# Mutating a nanobody against MutS

The target is the bacterial DNA mismatch repair protein MutS, possibly one domain of it: MTPTSRNSESDSDAVEHEVEPVLDLHTFRPSEVADLVTEYLRACRARGFTTVELIHGKGSGALARTVHATLSRLDTVESFELGHGPRGGWGRTRVRLRN

The starting nanobody, numbered sequentially along its chain, is: EVQLVESGGGLVQPGGSLRLSCAASGRTVSTYSMAWFRQAPGQEREFVAGIRIIDGSTLYADSVRGRFTNSRDNSKNTLYLQMNSLRAEDTAVYYCAATQISLLRFLASDQLFFYWGQGTLVTVSS

The two are predicted to dock like this:
Amino acid sequence: MTPTSRNSESDSDAVEHEVEPVLDLHTFRPSEVADLVTEYLRACRARGFTTVELIHGKGSGALARTVHATLSRLDTVESFELGHGPRGGWGRTRVRLRN
Amino acid sequence: EVQLVESGGGLVQPGGSLRLSCAASGRTVSTYSMAWFRQAPGQEREFVAGIRIIDGSTLYADSVRGRFTNSRDNSKNTLYLQMNSLRAEDTAVYYCAATQISLLRFLASDQLFFYWGQGTLVTVSS
Repeated sequence: MTPTSRNSESDSDAVEHEVEPVLDLHTFRPSEVADLVTEYLRACRARGFTTVELIHGKGSGALARTVHATLSRLDTVESFELGHGPRGGWGRTRVRLRN
Repeated sequence: EVQLVESGGGLVQPGGSLRLSCAASGRTVSTYSMAWFRQAPGQEREFVAGIRIIDGSTLYADSVRGRFTNSRDNSKNTLYLQMNSLRAEDTAVYYCAATQISLLRFLASDQLFFYWGQGTLVTVSS
């Protein structure tokens, strides 16, 4: 017996934890990215997610460096690593959040 | 957690008005901003209006500015959308959403919202 039945009974109006959070940073100004990432990860953690994916692209690498610098400063972040998925994998960082 | 229930949708003639309500229940201290999004058949979901809870600051999509007014009742955790001068292009399912993001300019991005209502249908037709 898997103990997952609780989520199916109370979720008529609630947001479920079944979808991994992905944030695409390309549409935001670079100067906003540090604050945005900080706020987004706080919101994801409050929602109970432990893994978050941030899409920053490969370009000049400036956005990725800003993202990684931000993640390195956050004590809510356990670890992070560059992803390399084939479909949208032009520069993603997978973030593991500290419980 | 936060539960959101929209009401007030319906059928209205062009030029008419409707007021949508979104009742938020649960722990309101964890909700920093609320917004309305809408989705017409075959279209991507689009931002309509957002509000930051702490100071009541608002942001509107250009397509609704001057016609729609977003407001809230702090004591009741209820978000309102007054929609005036309705057009056929406003026909959509309207969703209430909430987030712990407090930066107003980010509220136009549906990626930043984790709490969503079920939607209420607005049809503008003669």

Nothing here is measured in a lab: the structures are predicted, and a model's score for the interface decides each outcome.

## p.Ser109Val/p.Gln111His

In the binder's CDR3, Ser109 rests on target Phe28, while Gln111 contacts target Leu23 and Asp24 and hydrogen-bonds to the latter's backbone. How does p.Ser109Val/p.Gln111His fare?

It ranks lower than the starting design. Val109 keeps its contact, but His111 only grazes target Leu23 and Tyr40. The lost hydrogen bond is a plausible cause, though neither mutation is tested alone.

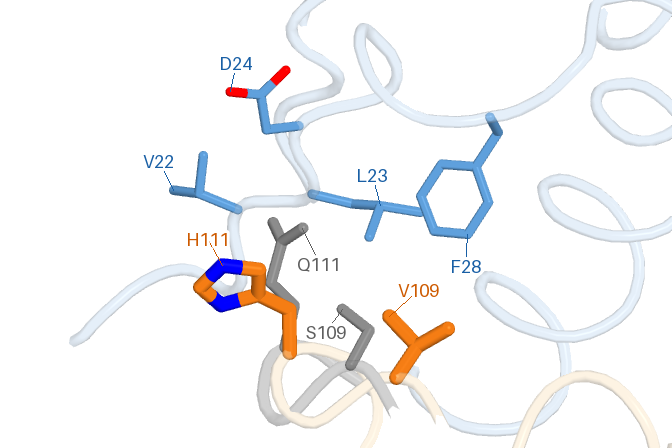
The p.Ser109Val/p.Gln111His sites, with old side chains gray, new ones orange, and target Leu23, Asp24 and Phe28 blue. These views use one predicted model apiece and draw its polar contacts as dashes; the text counts only contacts that most of the models share.

## p.Phe114Asp

CDR3's Phe114 lies against target Tyr40, Ala43, Cys44, Arg47 and Phe49. What if a small acid replaces the ring?

The mutant ranks about level with the start, which stays the running best. The binder shifts, Asp114 forms a salt bridge with target Arg47, and binder Gln100 gains a backbone hydrogen bond with target Arg42. These may offset the packing lost by the ring and its neighbour Tyr115.

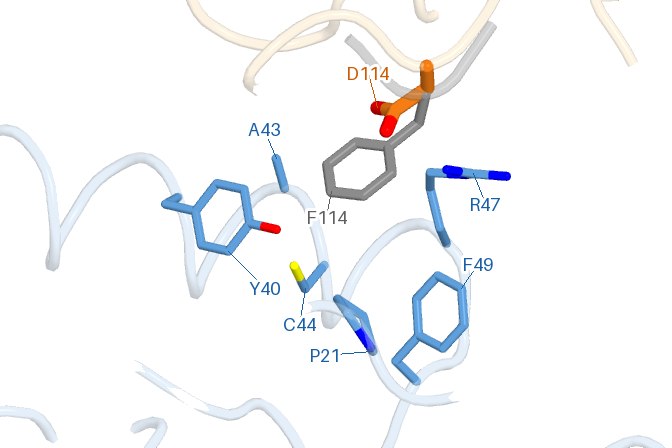
The p.Phe114Asp site with target Tyr40, Ala43, Cys44, Arg47 and Phe49.

## p.Gln111Phe/p.Phe114Trp

Binder Gln111 bonds to the target's strand at Asp24, and binder Phe114 covers the patch around target Tyr40. What do phenylalanine and tryptophan do in their places?

The pair is far inferior by the score. The model cannot place this binder reliably, so lost hydrogen bonding and excess bulk are only possible explanations.

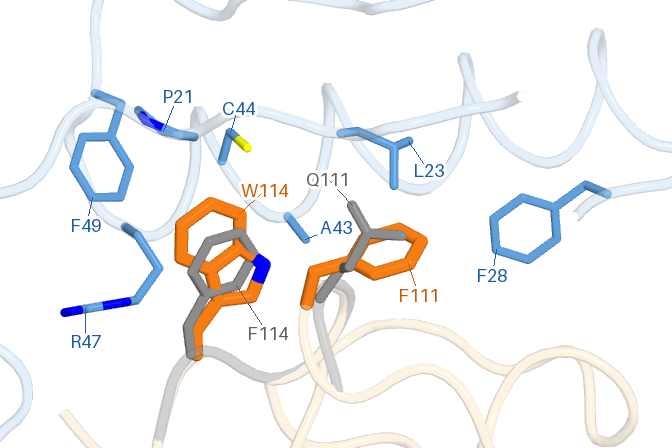
The p.Gln111Phe/p.Phe114Trp mutant laid onto the earlier pose, with target Leu23, Phe28, Arg47 and Phe49.

## p.Tyr32Glu

Tyr32, in CDR1, makes no consistent contact with the target. What happens when it becomes glutamate?

The mutant outperforms the start in silico and becomes the running best. Binder Glu32 has no steady partner either, but Gln100 gains a backbone hydrogen bond with target Arg42, and Gln111 a hydrogen bond to target Thr27. The benefit may be indirect.

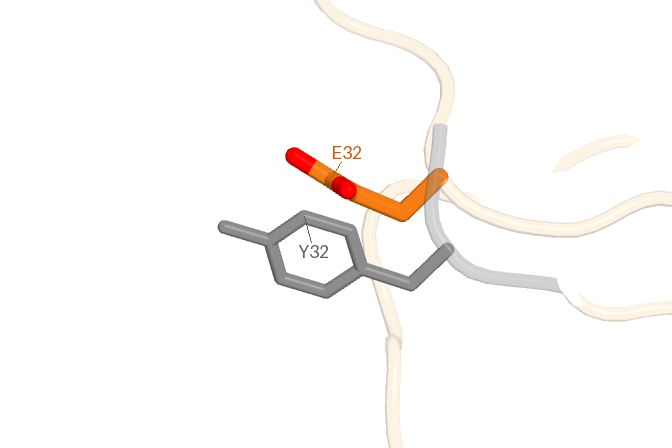
The p.Tyr32Glu site, with no target residue near enough to draw.

## p.Ile101Asn/p.Ser102Tyr

In CDR3, Ile101 touches Glu39 and Ala43 on a target helix, and Ser102 hydrogen-bonds to that glutamate through backbone and side chain. Where does p.Ile101Asn/p.Ser102Tyr rank?

It ranks far below the running best, with no dependable pose. Tyrosine may be too large for the serine's place, but this mutant cannot separate the two mutations.

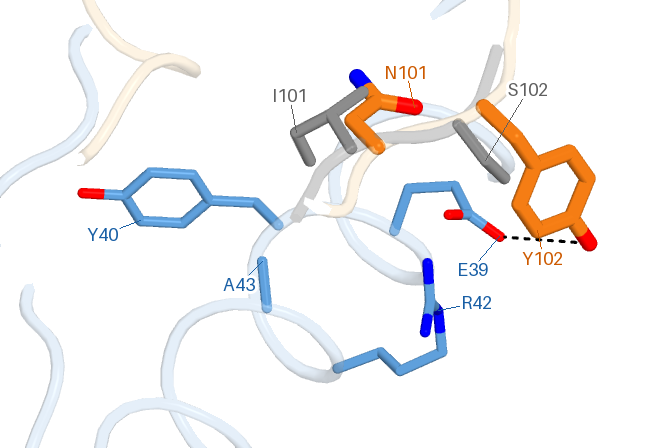
The p.Ile101Asn/p.Ser102Tyr sites with target Glu39, Tyr40, Arg42 and Ala43.

## p.Thr31Ile/p.Ser102Asn

CDR1's Thr31 has no regular target contact, whereas binder Ser102 bonds to target Glu39. What comes of p.Thr31Ile/p.Ser102Asn?

It is superior by the score, and both mutations carry forward. Ile31 finds no stable contact, Asn102 keeps only the backbone bond, and binder Gln100 now reaches target Ala46. The loop may sit more snugly, though neither mutation can be credited alone.

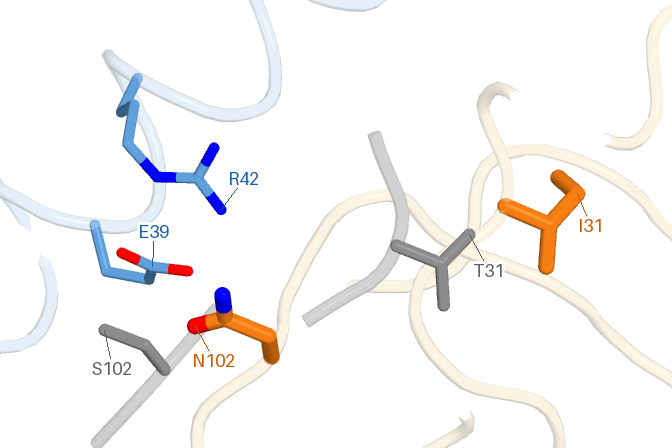
The p.Thr31Ile/p.Ser102Asn sites with target Glu39 and Arg42.

## p.Gln100Glu

CDR3's Gln100 lies along target Ala43, Ala46 and Arg47 and shares a backbone hydrogen bond with target Arg42. How does a negative charge fare here?

It ranks worse. Glu100 keeps the backbone bond but loses Ala46 and forms no salt bridge with either arginine. Binder Ile101 gains target Tyr40, while Phe114 loses target Phe49. An unpaired charge may be costly to shield from water.

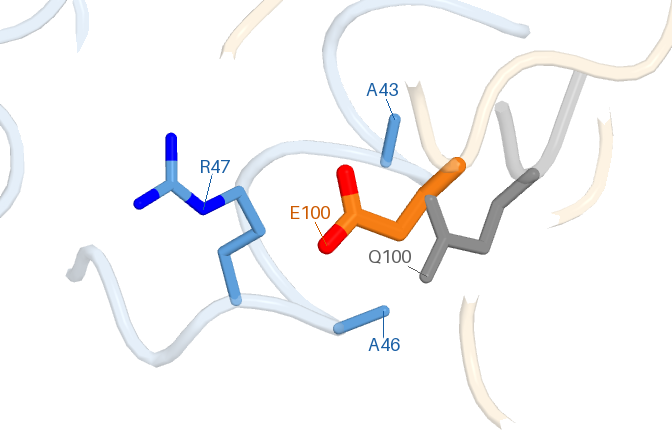
The p.Gln100Glu site with target Ala43, Ala46 and Arg47.

## p.Gln111Arg/p.Phe114Asp

Binder Gln111 bonds to target Asp24 and Thr27, and Phe114 sits among target Tyr40, Arg47 and Phe49. What if they become arginine and aspartate?

The mutant underperforms badly in silico, and its placement is uncertain. Since p.Phe114Asp alone is about neutral in the starting design, suspicion falls on Arg111 or the combination.

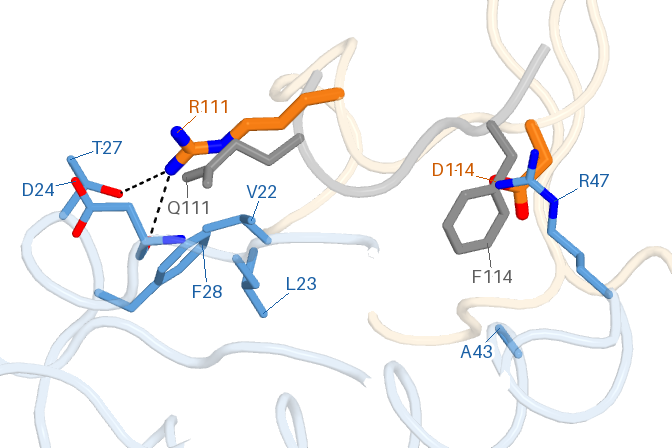
The p.Gln111Arg/p.Phe114Asp sites with target Leu23, Asp24, Thr27 and Arg47.

## p.Phe106Trp

CDR3's Phe106 presses against the target's helical Glu32, Asp35 and Leu36. What does a larger ring do?

It ranks far lower. Trp106 touches the same residues, but the binder loses Gln100's contact with target Ala46 and Asn102's bond to target Glu39, and its Arg105 switches salt bridges from target Asp35 to target Glu32. The added bulk probably displaces the loop.

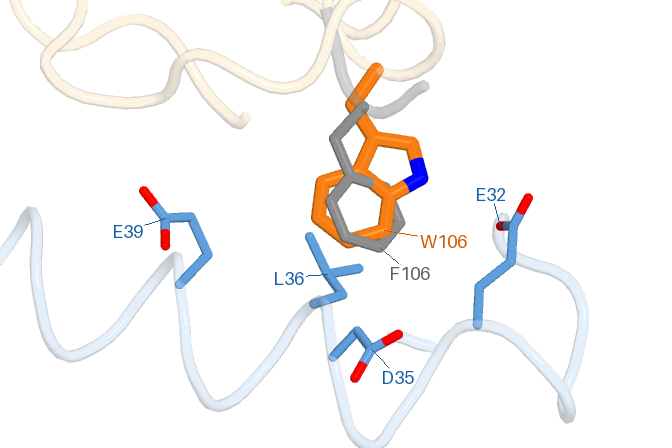
The p.Phe106Trp site with target Glu32, Asp35, Leu36 and Glu39.

## p.Phe106Ile

And if binder Phe106, on target Glu32, Asp35 and Leu36, gives way to a branched aliphatic side chain?

The mutant is inferior by the score. Ile106 trades target Asp35 for Phe28, and binder Gln100, Asn102 and Arg105 lose their respective links to target Ala46, Glu39 and Asp35. Shape seems to matter here as well as hydrophobicity.

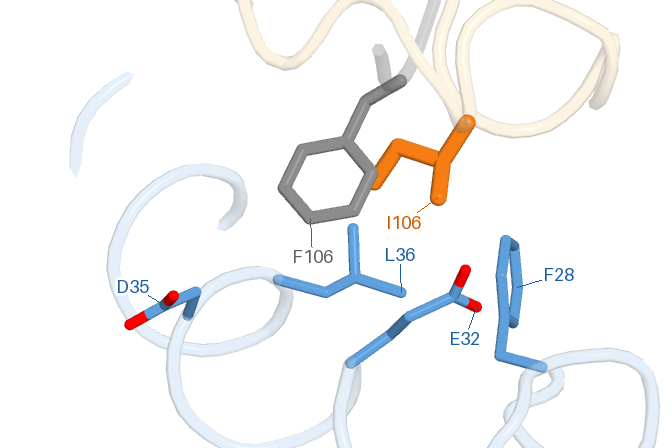
The p.Phe106Ile site with target Phe28, Glu32, Asp35 and Leu36.

## p.Ile54Ser

Ile54, in CDR2, has no lasting contact with the target. What is the effect of serine?

The ranking hardly moves, and the mutation is not kept. Ser54 also lacks a partner, consistent with a position outside the interface.

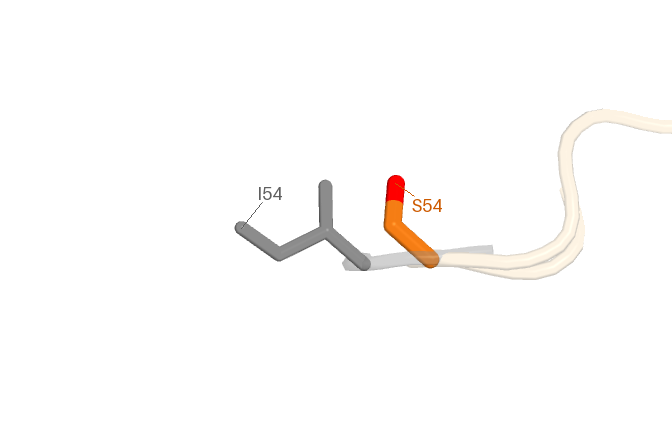
The p.Ile54Ser site, with no target residue within drawing range.

## p.Ser109Asn/p.Asp110Ser

Binder Ser109 touches target Phe28, while its neighbour Asp110 has no steady partner. How does p.Ser109Asn/p.Asp110Ser compare?

It underperforms the running best in silico. Asn109 stays on Phe28, and Ser110 just brushes target Met1. Despite some new packing elsewhere, the binder loses Gln111's bond to target Thr27 and contacts with target Ala46 and Phe49, which suggests an unfavorable adjustment of the loop.

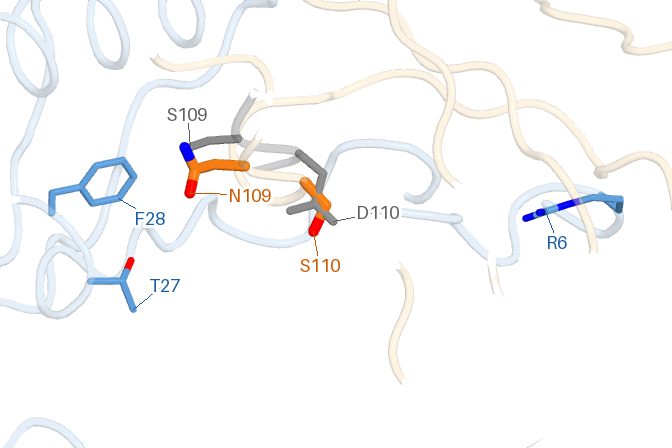
The p.Ser109Asn/p.Asp110Ser sites with target Arg6, Thr27 and Phe28.

## p.Ile101Asn

Binder Ile101 rests on target Glu39 and Ala43. What does asparagine do on its own?

It ranks about the same and is not carried forward. Asn101 retains only Glu39, and binder Leu112 loses target Leu23. This tolerance points to Tyr102 as the likelier problem in p.Ile101Asn/p.Ser102Tyr, although the background differs.

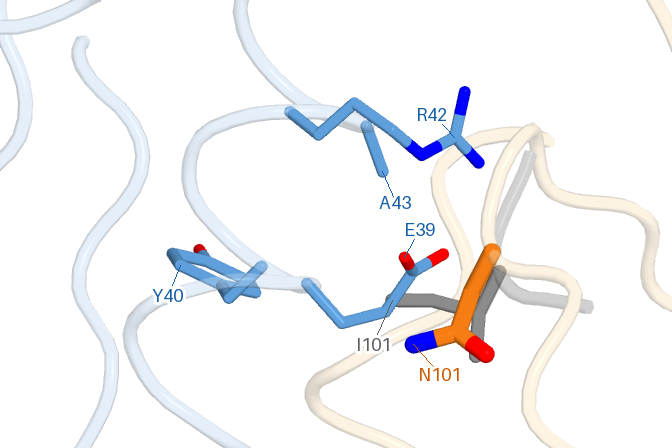
The p.Ile101Asn site with target Glu39, Tyr40, Arg42 and Ala43.

## p.Ile101Val

What if binder Ile101, still against target Glu39 and Ala43, is trimmed to valine?

The mutant ranks higher and becomes the running best. Val101 touches only Ala43. A compact nonpolar group may fit the helix more comfortably, but the contacts alone do not explain the gain.

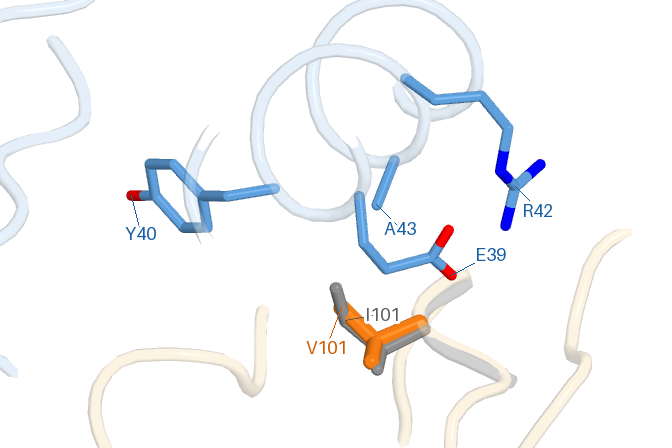
The p.Ile101Val site with target Glu39, Tyr40, Arg42 and Ala43.

## p.Gln111Glu

Binder Gln111 contacts target Leu23 and hydrogen-bonds to target Thr27 and the Asp24 backbone. How does an acid of similar shape fare?

It ranks worse. Glu111 keeps Leu23 but loses the hydrogen bonds. The likely reason is that a carboxylate cannot donate them as an amide does, and target Asp24 may also repel it.

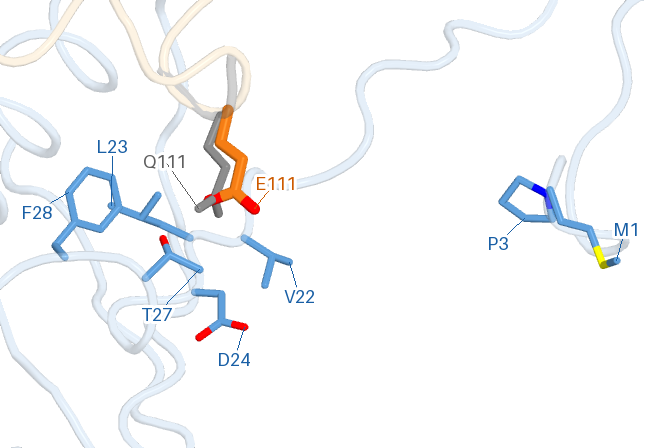
The p.Gln111Glu site with target Leu23, Asp24, Thr27 and Phe28.

## p.Leu112Ile

CDR3's Leu112 nestles among target Leu23, Leu36 and Tyr40. What follows from swapping in its isomer?

The two are roughly tied by the score, and leucine stays. Ile112 keeps only Tyr40, so hydrophobic character may matter more here than the exact contacts.

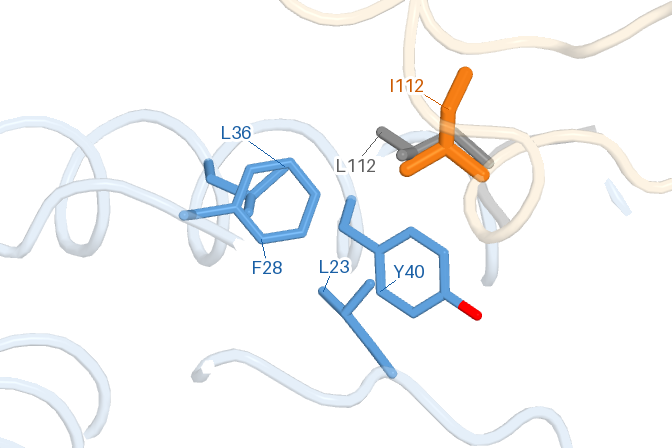
The p.Leu112Ile site with target Leu23, Phe28, Leu36 and Tyr40.

## p.Phe106Gln

Binder Phe106 covers target Glu32, Asp35 and Leu36. What happens with a polar, flexible glutamine?

The mutant ranks far worse. Gln106 touches target Phe28 and hydrogen-bonds to target Glu32, but the binder moves, giving up contacts that include Arg105's salt bridge with target Asp35. The binder's own Glu32 ends up near the like-charged target Glu39. The phenyl ring apparently helps hold the pose.

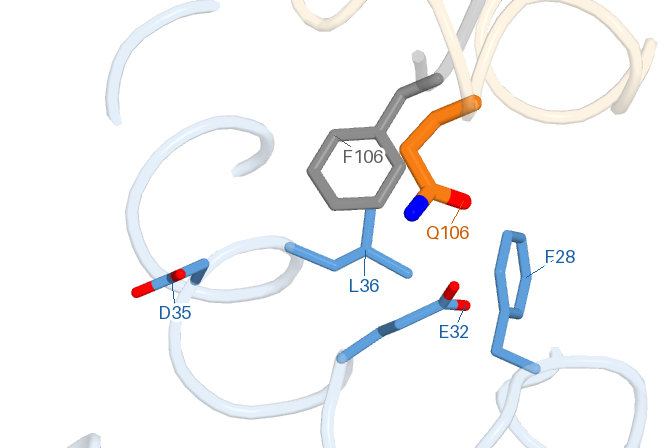
The p.Phe106Gln site with target Phe28, Glu32, Asp35 and Leu36.

## p.Glu32Asn

In the running best, binder Glu32 now forms a salt bridge with target Arg42. What does a neutral asparagine change?

The rank is essentially unchanged, and glutamate stays. Asn32 only skims the arginine and the pose moves, suggesting that the salt bridge is dispensable.

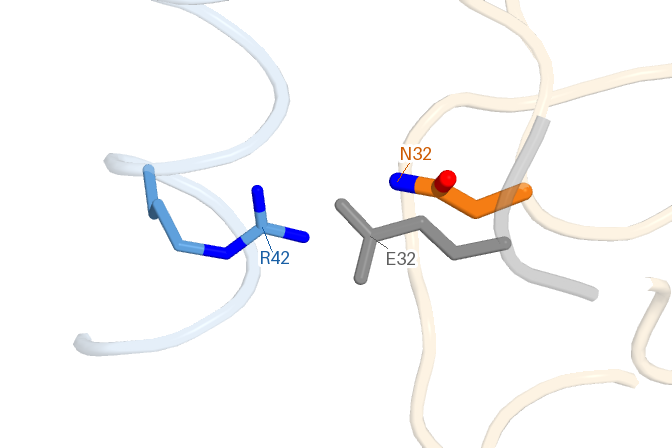
The p.Glu32Asn site with target Arg42.

## p.Phe113Trp

CDR3's Phe113 makes no persistent target contact. How does tryptophan compare?

It is inferior by the score and is dropped. Trp113 has no steady partner either, so the contacts leave this result unexplained.

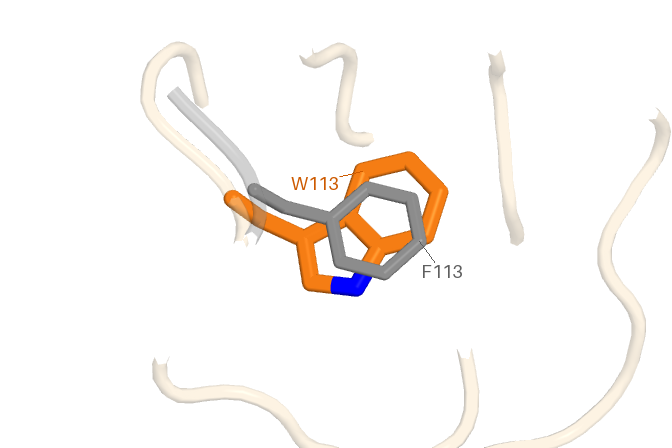
The p.Phe113Trp site, with no target residue close enough to show.

## The resulting design

The overall best carries p.Thr31Ile/p.Tyr32Glu/p.Ile101Val/p.Ser102Asn, ranks far higher than the start, and has a confidently predicted interface.

Its sequence is: EVQLVESGGGLVQPGGSLRLSCAASGRTVSIESMAWFRQAPGQEREFVAGIRIIDGSTLYADSVRGRFTNSRDNSKNTLYLQMNSLRAEDTAVYYCAATQVNLLRFLASDQLFFYWGQGTLVTVSS

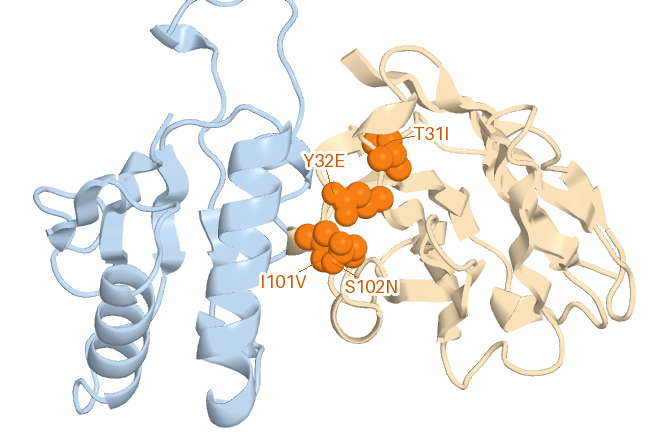
The whole final complex, with the target pale blue, the binder pale orange, and side chains that differ from the start as orange spheres.

## What does this target want from a binder?

The predictions favor an interface carried by CDR3. They prefer phenylalanine at binder position 106, against target Glu32, Asp35 and Leu36, and glutamine at both 111, bonding to target Asp24 and Thr27, and 100, beside target Ala46. Binder Leu112 and Phe114 cover the patch around target Tyr40, although isoleucine and aspartate, respectively, are tolerated as single mutations. Binder Arg105 pairs with target Asp35.

Around that core, the model favors a small valine at 101, asparagine at 102 together with isoleucine at 31, and glutamate or asparagine at 32 in place of tyrosine.

The predictions argue against larger, aliphatic or polar substitutes at binder position 106, acids at 100 or 111, tryptophan at 113 and, less certainly, tyrosine at 102. Every mutant that replaces Gln111, alone or in a pair, ranks lower.